# Recognition of a HypC-family chaperone by a helical minibinder

The surface this binder covers is largely hydrophobic. Isoleucine, leucine, proline and methionine side chains from the target's strands and loops form one part of it, and a helix near the C-terminus forms the other, ending in a more polar loop. The target is a HypC/HybG/HupF family hydrogenase formation chaperone from Clostridiaceae, and the binder is a 71-residue minibinder.

Target sequence: MCLAIPAKIINIDGDYAAVDIMGLESSVNIQLIEKVNVGDYILVHAGCGIQKIDINYFNYLQEVLKEAINSEDSYEG

Starting binder sequence: SPPNLSDEQVLLILSMFRAFLEIIKKKGLSERERKAKIRKILRILEWLKENYPSVAEEIQEVYDEYEAELN

Predicted structure:
């Protein structure tokens, strides 16, 4: 299984999409995924969208990340 | 509410953090922005290691990968 991180599609331009990954906008190749739209959720590996995922799985992954992030959260450094 | 992560969920977080590091490395962030993001993740990894000793080796591996990118 490849390492992958969830992302939300912000904009699409040809073979590439602008996505939001943990608050960072990045450009990923979406040639491997059929019929994606702005607002869809995908998994990203090595700069490529590899699979479209539904909102429930996206939310699960985000909640897992949030548990770790919120547990560490203290003051601004 | 207190965190309730399984060891498998921690390993999933580590996998996602490895993927995120690849993105940070390719993105044209300023040195300041890049280091700030890395340091935030390092703090999270320290917390995870303190709280999930059964997967501490796996956590340390990802920590070392992130720390190497501070230079």
């Amino acid at each position: 299984m490849c390492l992958a991180i969830p992302a939300k599609i912000i904009n699409i331009d040809g073979d590439y999409a602008a996505v939001d990954i943990m608050g960072l906008e990045s450009s990923v190749n979406i040639q491997l995924i059929e019929k994606v739209n702005v607002g869809d959720y995908i998994l990203v590996h090595a700069g490529c969208g590899i699979q479209k995922i539904d909102i429930n799985y996206f939310n699960y992954l985000q909640e897992v990340l949030k548990e770790a992030i919120n547990s560490e959260d203290s003051y601004e450094g | 509410s207190p965190p309730n992560l399984s060891d498998e969920q921690v390993l999933l977080i580590l996998s996602m953090f490895r993927a995120f590091l690849e993105i940070i490395k390719k993105k044209g962030l300023s040195e300041r922005e890049r280091k700030a993001k890395i340091r935030k993740i390092l703090r999270i990894l320290e917390w995870l290691k303190e709280n999930y000793p059964s997967v501490a080796e796996e956590i340390q591996e990802v920590y070392d990968e992130y720390e190497a990118e501070l230079n």

The binder's first helix spans both parts of the site, from target Ile5 and Ile21 to target Leu61 and Leu65. Its second helix meets the stretch from target Ala68 to Glu72. All structures here are modeled, and all effects on binding are computed estimates that no experiment has tested. Each trial alters the parent sequence, the best design up to that point, and is compared with it.

## Trial 1: Phe17→Leu + Ala19→Lys

Here is what Phe17→Leu + Ala19→Lys does to this binder: it sharply lowers predicted affinity. In the parent's first helix, Phe17 rests against target Leu65, and Ala19 fits against target Ala4 and Ile5. The variant has no reliable binding pose. Lysine may be too long and too polar for the alanine's place, though the loss of the aromatic ring could also matter.

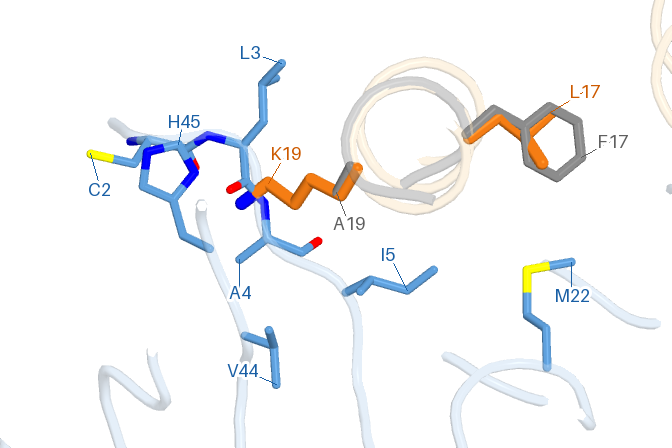
Ala19→Lys + Phe17→Leu superimposed on the parent's pose near target Leu3, Ala4 and Ile5, with old side chains in gray, new ones in orange and target residues in blue. Throughout, dashed lines are the polar contacts of just the one model drawn; only those that persist from model to model count as bonds in the text.

## Trial 2: Phe17→Ile + Ala19→Ile

With Phe17→Ile + Ala19→Ile, the modeled complex seems far more loosely bound. Both new side chains are hydrophobic, yet the binder again cannot be placed with confidence. Shape is a plausible cause: branched isoleucine may crowd target Ala4 and Ile5 at one position and fit target Leu65 poorly at the other.

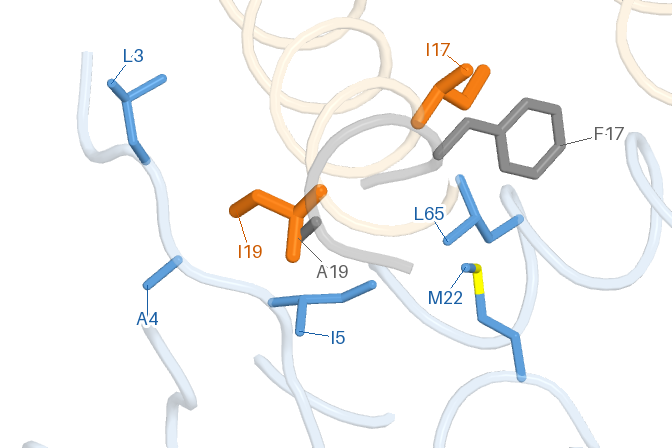
Ala19→Ile + Phe17→Ile beside target Ala4, Ile5 and Leu65.

## Trial 3: Leu12→Ile + Leu48→Asp

When introduced into this binder, Leu12→Ile + Leu48→Asp severely impairs predicted binding. Binder Leu12, in the first helix, lies against target Tyr60 and Leu61, while binder Leu48, in the second, only grazes target Ala68. No dependable pose emerges. Aspartate may put a charge in nonpolar surroundings, and both replacements favor a helix less than leucine does.

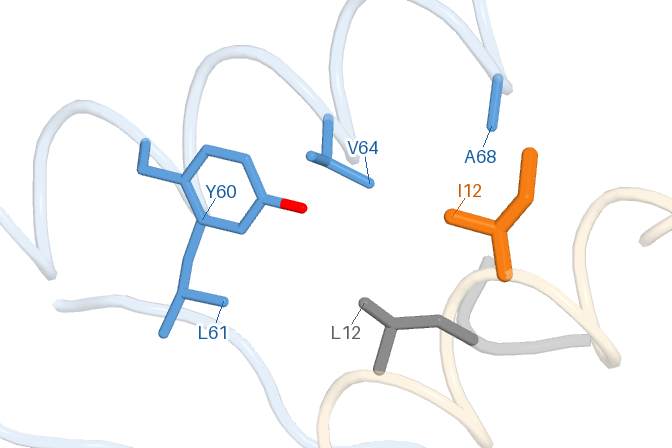
Leu12→Ile near target Tyr60, Leu61 and Val64.

## Trial 4: Ile13→Phe + Leu48→Met

With Ile13→Phe + Leu48→Met, predicted binding weakens greatly. Ile13 of the binder's first helix meets target Val64, one helical turn from the Ala68 that binder Leu48 brushes. An aromatic ring may be too bulky to fit against this target helix, but the variant's pose is uncertain and the methionine's share is unknown.

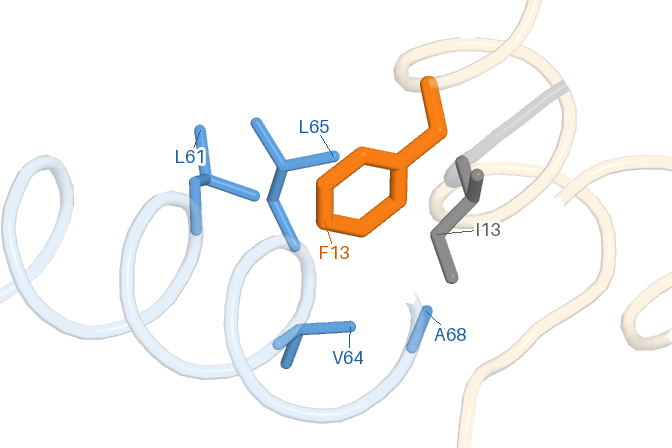
Ile13→Phe facing target Leu61, Val64, Leu65 and Ala68.

## Trial 5: Met16→Arg + Ile41→Phe

The Met16→Arg + Ile41→Phe mutant looks like a large step backward in predicted binding. Binder Met16 bridges the two parts of the site, touching target Ile5, Pro6, Leu61 and Leu65, whereas Ile41 in the binder's second helix scarcely reaches target Met22. The variant finds no convincing pose. Burying arginine's charge among hydrocarbon side chains is the likelier difficulty.

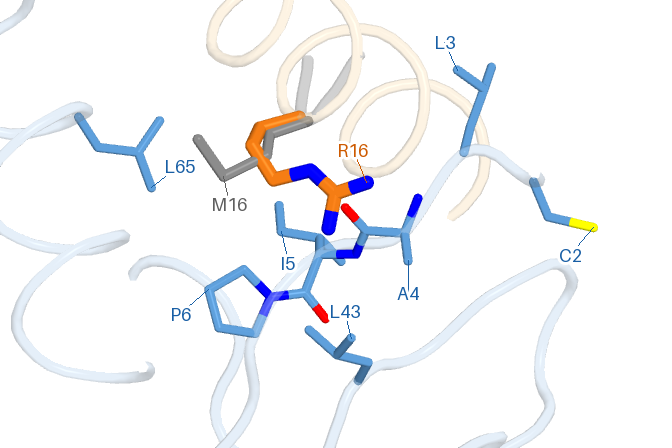
Met16→Arg superimposed on the parent's pose near target Ile5, Pro6 and Leu65.

## Trial 6: Arg18→Lys + Phe20→Glu

The Arg18→Lys + Phe20→Glu substitutions greatly reduce computed affinity for the target. On the parent's first helix, Arg18 leans on target Leu3, and Phe20 sits among target Ile5, Ile21, Met22 and Leu24. The variant's placement is unresolved. Lysine conserves the positive charge, so suspicion falls mainly on glutamate, which offers a carboxylate to a hydrophobic patch.

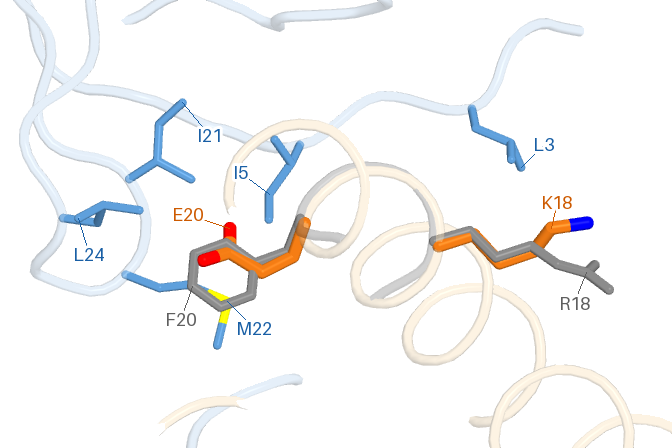
Phe20→Glu + Arg18→Lys overlaid on the parent's pose, with target Leu3, Ile5, Ile21, Met22 and Leu24.

## Trial 7: Met16→Ile + Arg18→Phe

The effect of Met16→Ile + Arg18→Phe on this binder is to lower predicted affinity. The new contacts cannot be assigned reliably. Isoleucine keeps the hydrophobic character of binder Met16 but may lack the reach to span target Pro6 and Leu65. Phenylalanine, meanwhile, puts a rigid ring where a flexible side chain meets target Leu3.

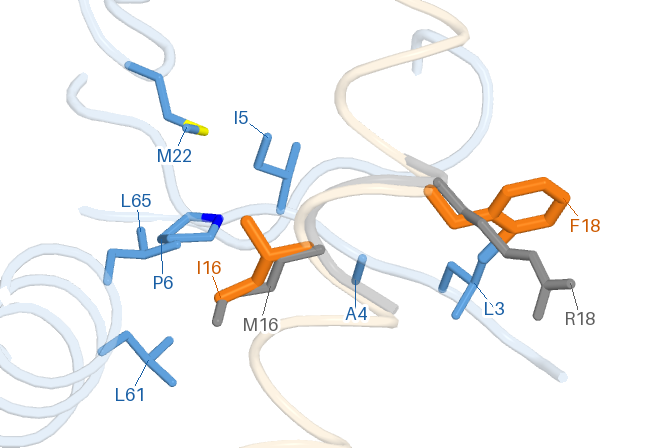
Met16→Ile + Arg18→Phe near target Leu3, Ile5, Pro6, Leu61 and Leu65.

## Trial 8: Leu12→Ile + Ile44→Asn

With Leu12→Ile + Ile44→Asn, the complex is predicted to be much more loosely bound. Ile44 in the parent's second helix contacts target Ala68, Ile69 and Glu72, and a polar amide may suit this partly nonpolar spot poorly. As in trial 3, isoleucine replaces the leucine beside target Tyr60 and Leu61 and no trustworthy pose results, so either substitution could be responsible.

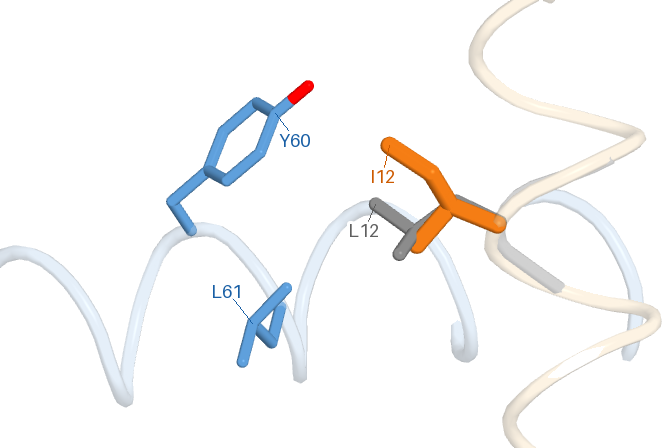
Leu12→Ile overlaid on the parent's pose beside target Tyr60 and Leu61.

## Trial 9: Lys27→Ala + Ile44→Ala

When introduced into this binder, Lys27→Ala + Ile44→Ala greatly improves predicted binding. Lys27, in the binder's first helix, lies on target Leu24 and hydrogen-bonds to the backbone of target Glu25; alanine keeps only a light touch on Leu24. Binder Ala44 likewise just skims target Ala68 and Ile69 and no longer reaches Glu72.

The gains appear elsewhere: binder Phe17 and Ile41 now meet target Ile69, and binder Lys37 meets target Leu24. Smaller, helix-favoring side chains may let the surfaces settle together, although neither alanine can be credited alone. Both enter the parent sequence.

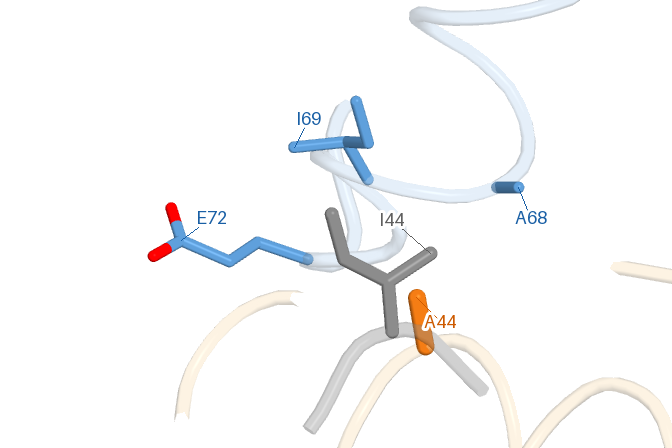
Ile44→Ala opposite target Ala68, Ile69 and Glu72.

## Trial 10: Ala19→Leu + Ala44→Gly

With Ala19→Leu + Ala44→Gly, computed binding weakens sharply. In the parent, Ala19 sits against target Ile5 and Ala44 lightly touches target Ala68 and Ile69; the variant has no well-defined pose. Leucine joins lysine and isoleucine in suggesting that binder position 19 has little spare room, though glycine could also destabilize the second helix.

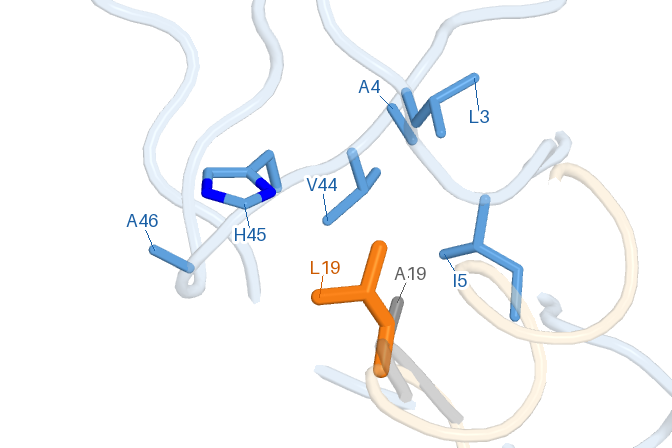
Ala19→Leu near target Leu3, Ala4, Ile5 and His45.

## Trial 11: Trp47→Gly + Glu50→Lys

The Trp47→Gly + Glu50→Lys mutant looks like an improvement in predicted binding. In the binder's second helix, Trp47 presses on target Ser71, which glycine hardly reaches, and position 50 makes no lasting target contact before or after. Binder Phe17 and Ile41 also lose their contacts with target Ile69.

The contacts do not explain the gain. The charge reversal might suit the target's acidic C-terminal region, or the indole may have been awkward to accommodate. Both substitutions are carried forward.

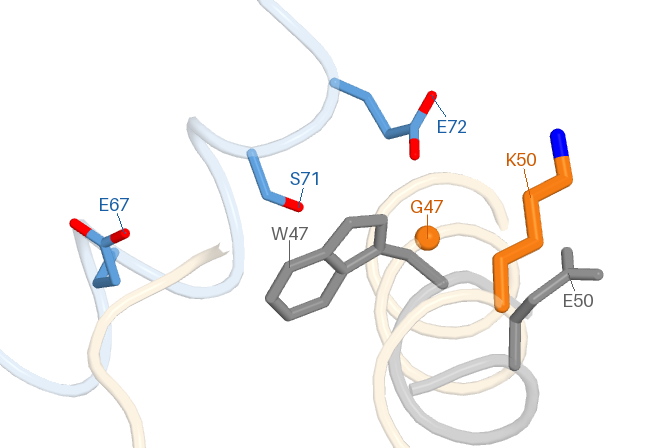
Trp47→Gly + Glu50→Lys with target Glu67, Ser71 and Glu72.

## Trial 12: Gln9→Ala + Gly47→Asn

The Gln9→Ala + Gly47→Asn substitutions strongly reduce predicted affinity. Gln9 in the binder's first helix hydrogen-bonds to target Tyr60, whereas alanine makes no persistent contact. Binder Asn47, like glycine, only brushes target Ser71. Binder Phe17, Lys40 and Ile41 gain contact with target Ile69, while binder Arg18 leaves target Leu3. The lost hydrogen bond is a plausible cause, but an effect of asparagine cannot be excluded.

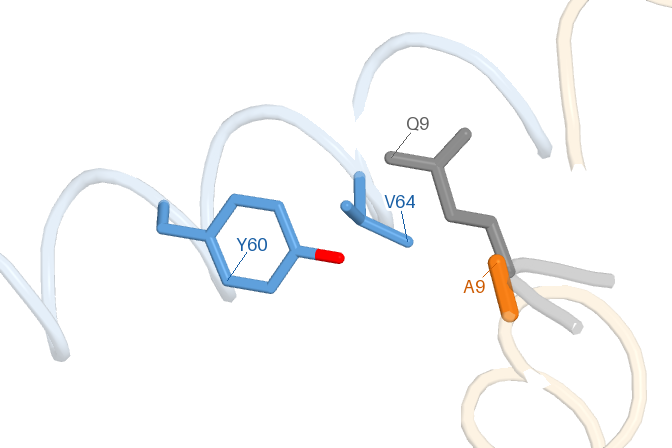
Gln9→Ala beside target Tyr60 and Val64.

## Trial 13: Leu5→Phe + Met16→Pro

Here is what Leu5→Phe + Met16→Pro does to the binder: it lowers expected affinity steeply. Leu5, in the binder's N-terminal loop, rests on target Glu67, and binder Met16 occupies the hydrophobic center of the site. The variant cannot be positioned reliably. Proline lacks both methionine's reach and a backbone amide hydrogen, so it probably leaves that center unfilled and distorts the first helix.

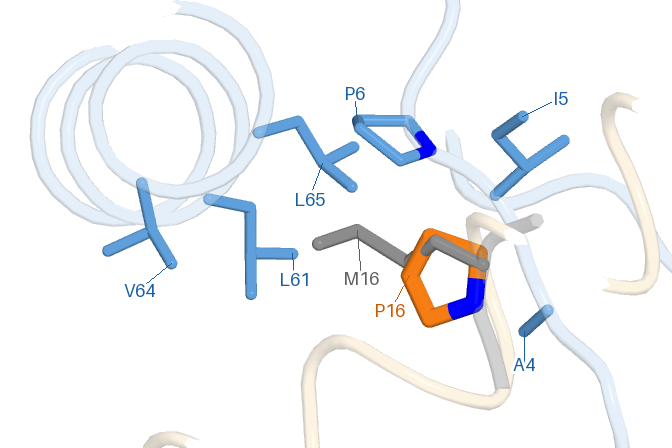
Met16→Pro among target Ile5, Pro6, Leu61, Val64 and Leu65.

## Trial 14: Ile13→Ala + Lys37→Tyr

With Ile13→Ala + Lys37→Tyr, the modeled complex seems more tightly bound. Binder Ile13 contacts target Val64 and Ala68, which alanine only grazes. In the binder's second helix, Tyr37 takes over the lysine's contact with target Leu24, offering it an uncharged aromatic surface.

Binder Leu5 and Phe17 now reach target Ala68, and binder Met16 reaches target Val64. A small residue at binder position 13 may let these neighbors approach the target helix, consistent with trial 4, though tyrosine may contribute too. This variant becomes the parent sequence.

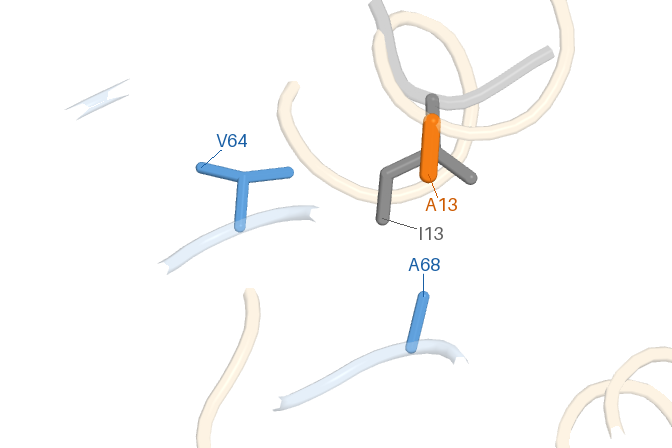
Ile13→Ala facing target Val64 and Ala68.

## Trial 15: Ile24→Glu + Asn51→Met

When introduced into this binder, Ile24→Glu + Asn51→Met impairs predicted binding. Asn51 in the binder's second helix hydrogen-bonds to the backbone of target Ser71; methionine keeps no stable contact. In the binder's first helix, Glu24 skims target Leu24 just as isoleucine does. The missing bond, or the new charge beside a leucine, may outweigh a contact gained between binder Ile41 and target Ile69.

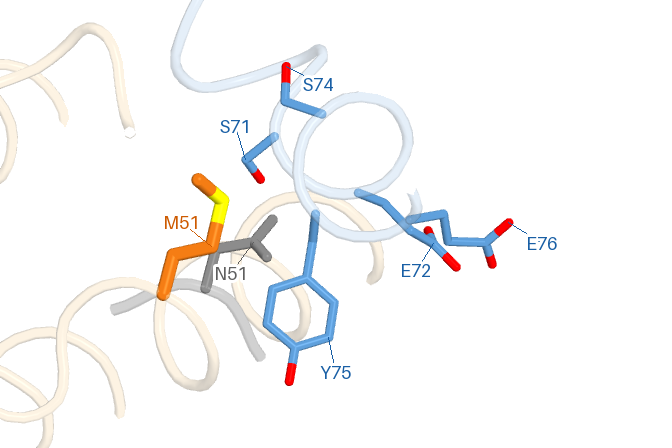
Asn51→Met near target Ser71, Glu72 and Tyr75.

## Trial 16: Met16→Phe + Ala44→Gly

With Met16→Phe + Ala44→Gly, modeled binding weakens greatly. Binder Phe16 retains target Ile5, Pro6, Leu61 and Leu65 as partners and trades Val64 for Ala4. Binder Ala44 sits against target Ile69, whereas glycine makes only glancing contact with target Ala68, Ile69 and Ser71. Binder Lys40 and Ile41 pick up contacts with target Ile69.

These changes hardly account for so large a loss. The rigid ring may fit less well than methionine, or glycine, also present in trial 10, may remove a useful methyl group.

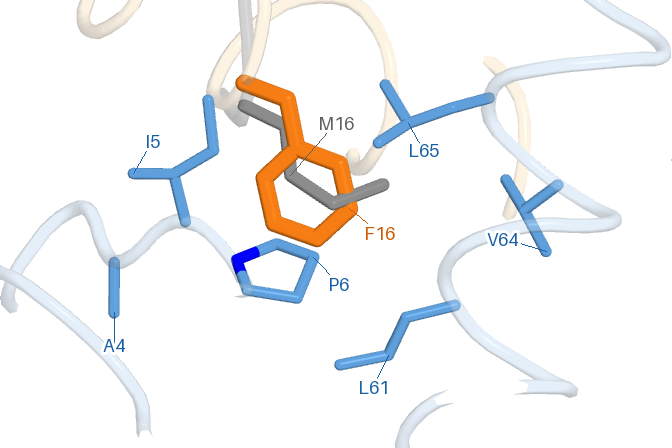
Met16→Phe among target Ala4, Ile5, Pro6, Leu61, Val64 and Leu65.

## Trial 17: Asn4→Asp + Leu5→Met

The Asn4→Asp + Leu5→Met mutant looks about level with the parent in predicted binding. In the binder's N-terminal loop, aspartate gives up the hydrogen bond from Asn4 to target Glu67, while methionine preserves the leucine's contacts with target Glu67 and Ala68. That peripheral bond may be worth little, unless the two effects cancel. The parent sequence is retained.

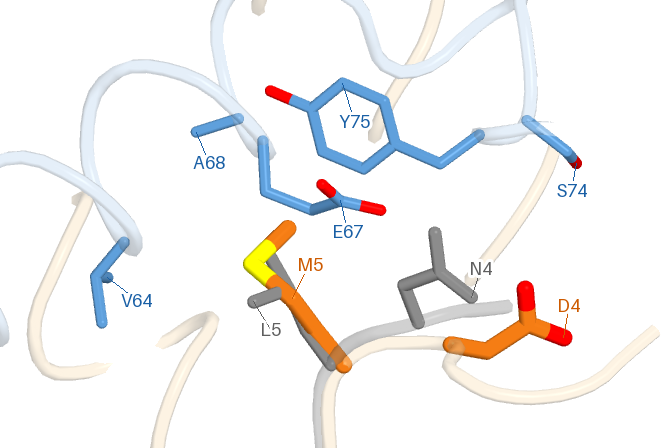
Leu5→Met + Asn4→Asp near target Val64, Glu67 and Ala68.

## The resulting design

The best design comes from trial 14 and carries Ile13→Ala + Lys27→Ala + Lys37→Tyr + Ile44→Ala + Trp47→Gly + Glu50→Lys. It is predicted to bind far better than the starting design, and its interface is modeled with confidence.

Final binder sequence: SPPNLSDEQVLLALSMFRAFLEIIKKAGLSERERKAYIRKILRALEGLKKNYPSVAEEIQEVYDEYEAELN

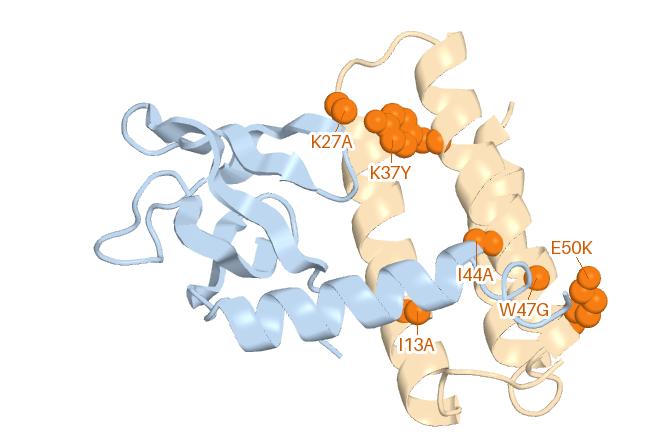
The whole final complex, with the target in pale blue, the binder in pale orange and the side chains that differ from the start as orange spheres.

## What this target wants from a binder

Because every trial pairs two substitutions, preferences at single positions remain inferences. The predictions favor a hydrophobic face on the binder's first helix: flexible Met16 between target Ile5, Pro6 and the target helix, aromatic Phe20 against target Ile21, Met22 and Leu24, Phe17 on target Leu65, and Leu12 on target Leu61. At the edges they favor keeping the binder's amides Gln9 and Asn51, which hydrogen-bond to target Tyr60 and the backbone of target Ser71, respectively.

Around these anchors, the predictions favor small side chains: alanine at binder positions 13, 19, 27 and 44, and glycine at 47, accompanied by Tyr37 and Lys50. They argue against charge at binder positions 16, 20 and 48, bulk at 13 and 19, branched or ring-shaped replacements for Met16, and glycine or asparagine at 44. Added contacts alone are a poor guide, since new packing around target Ile69 accompanies both gains and losses in predicted binding.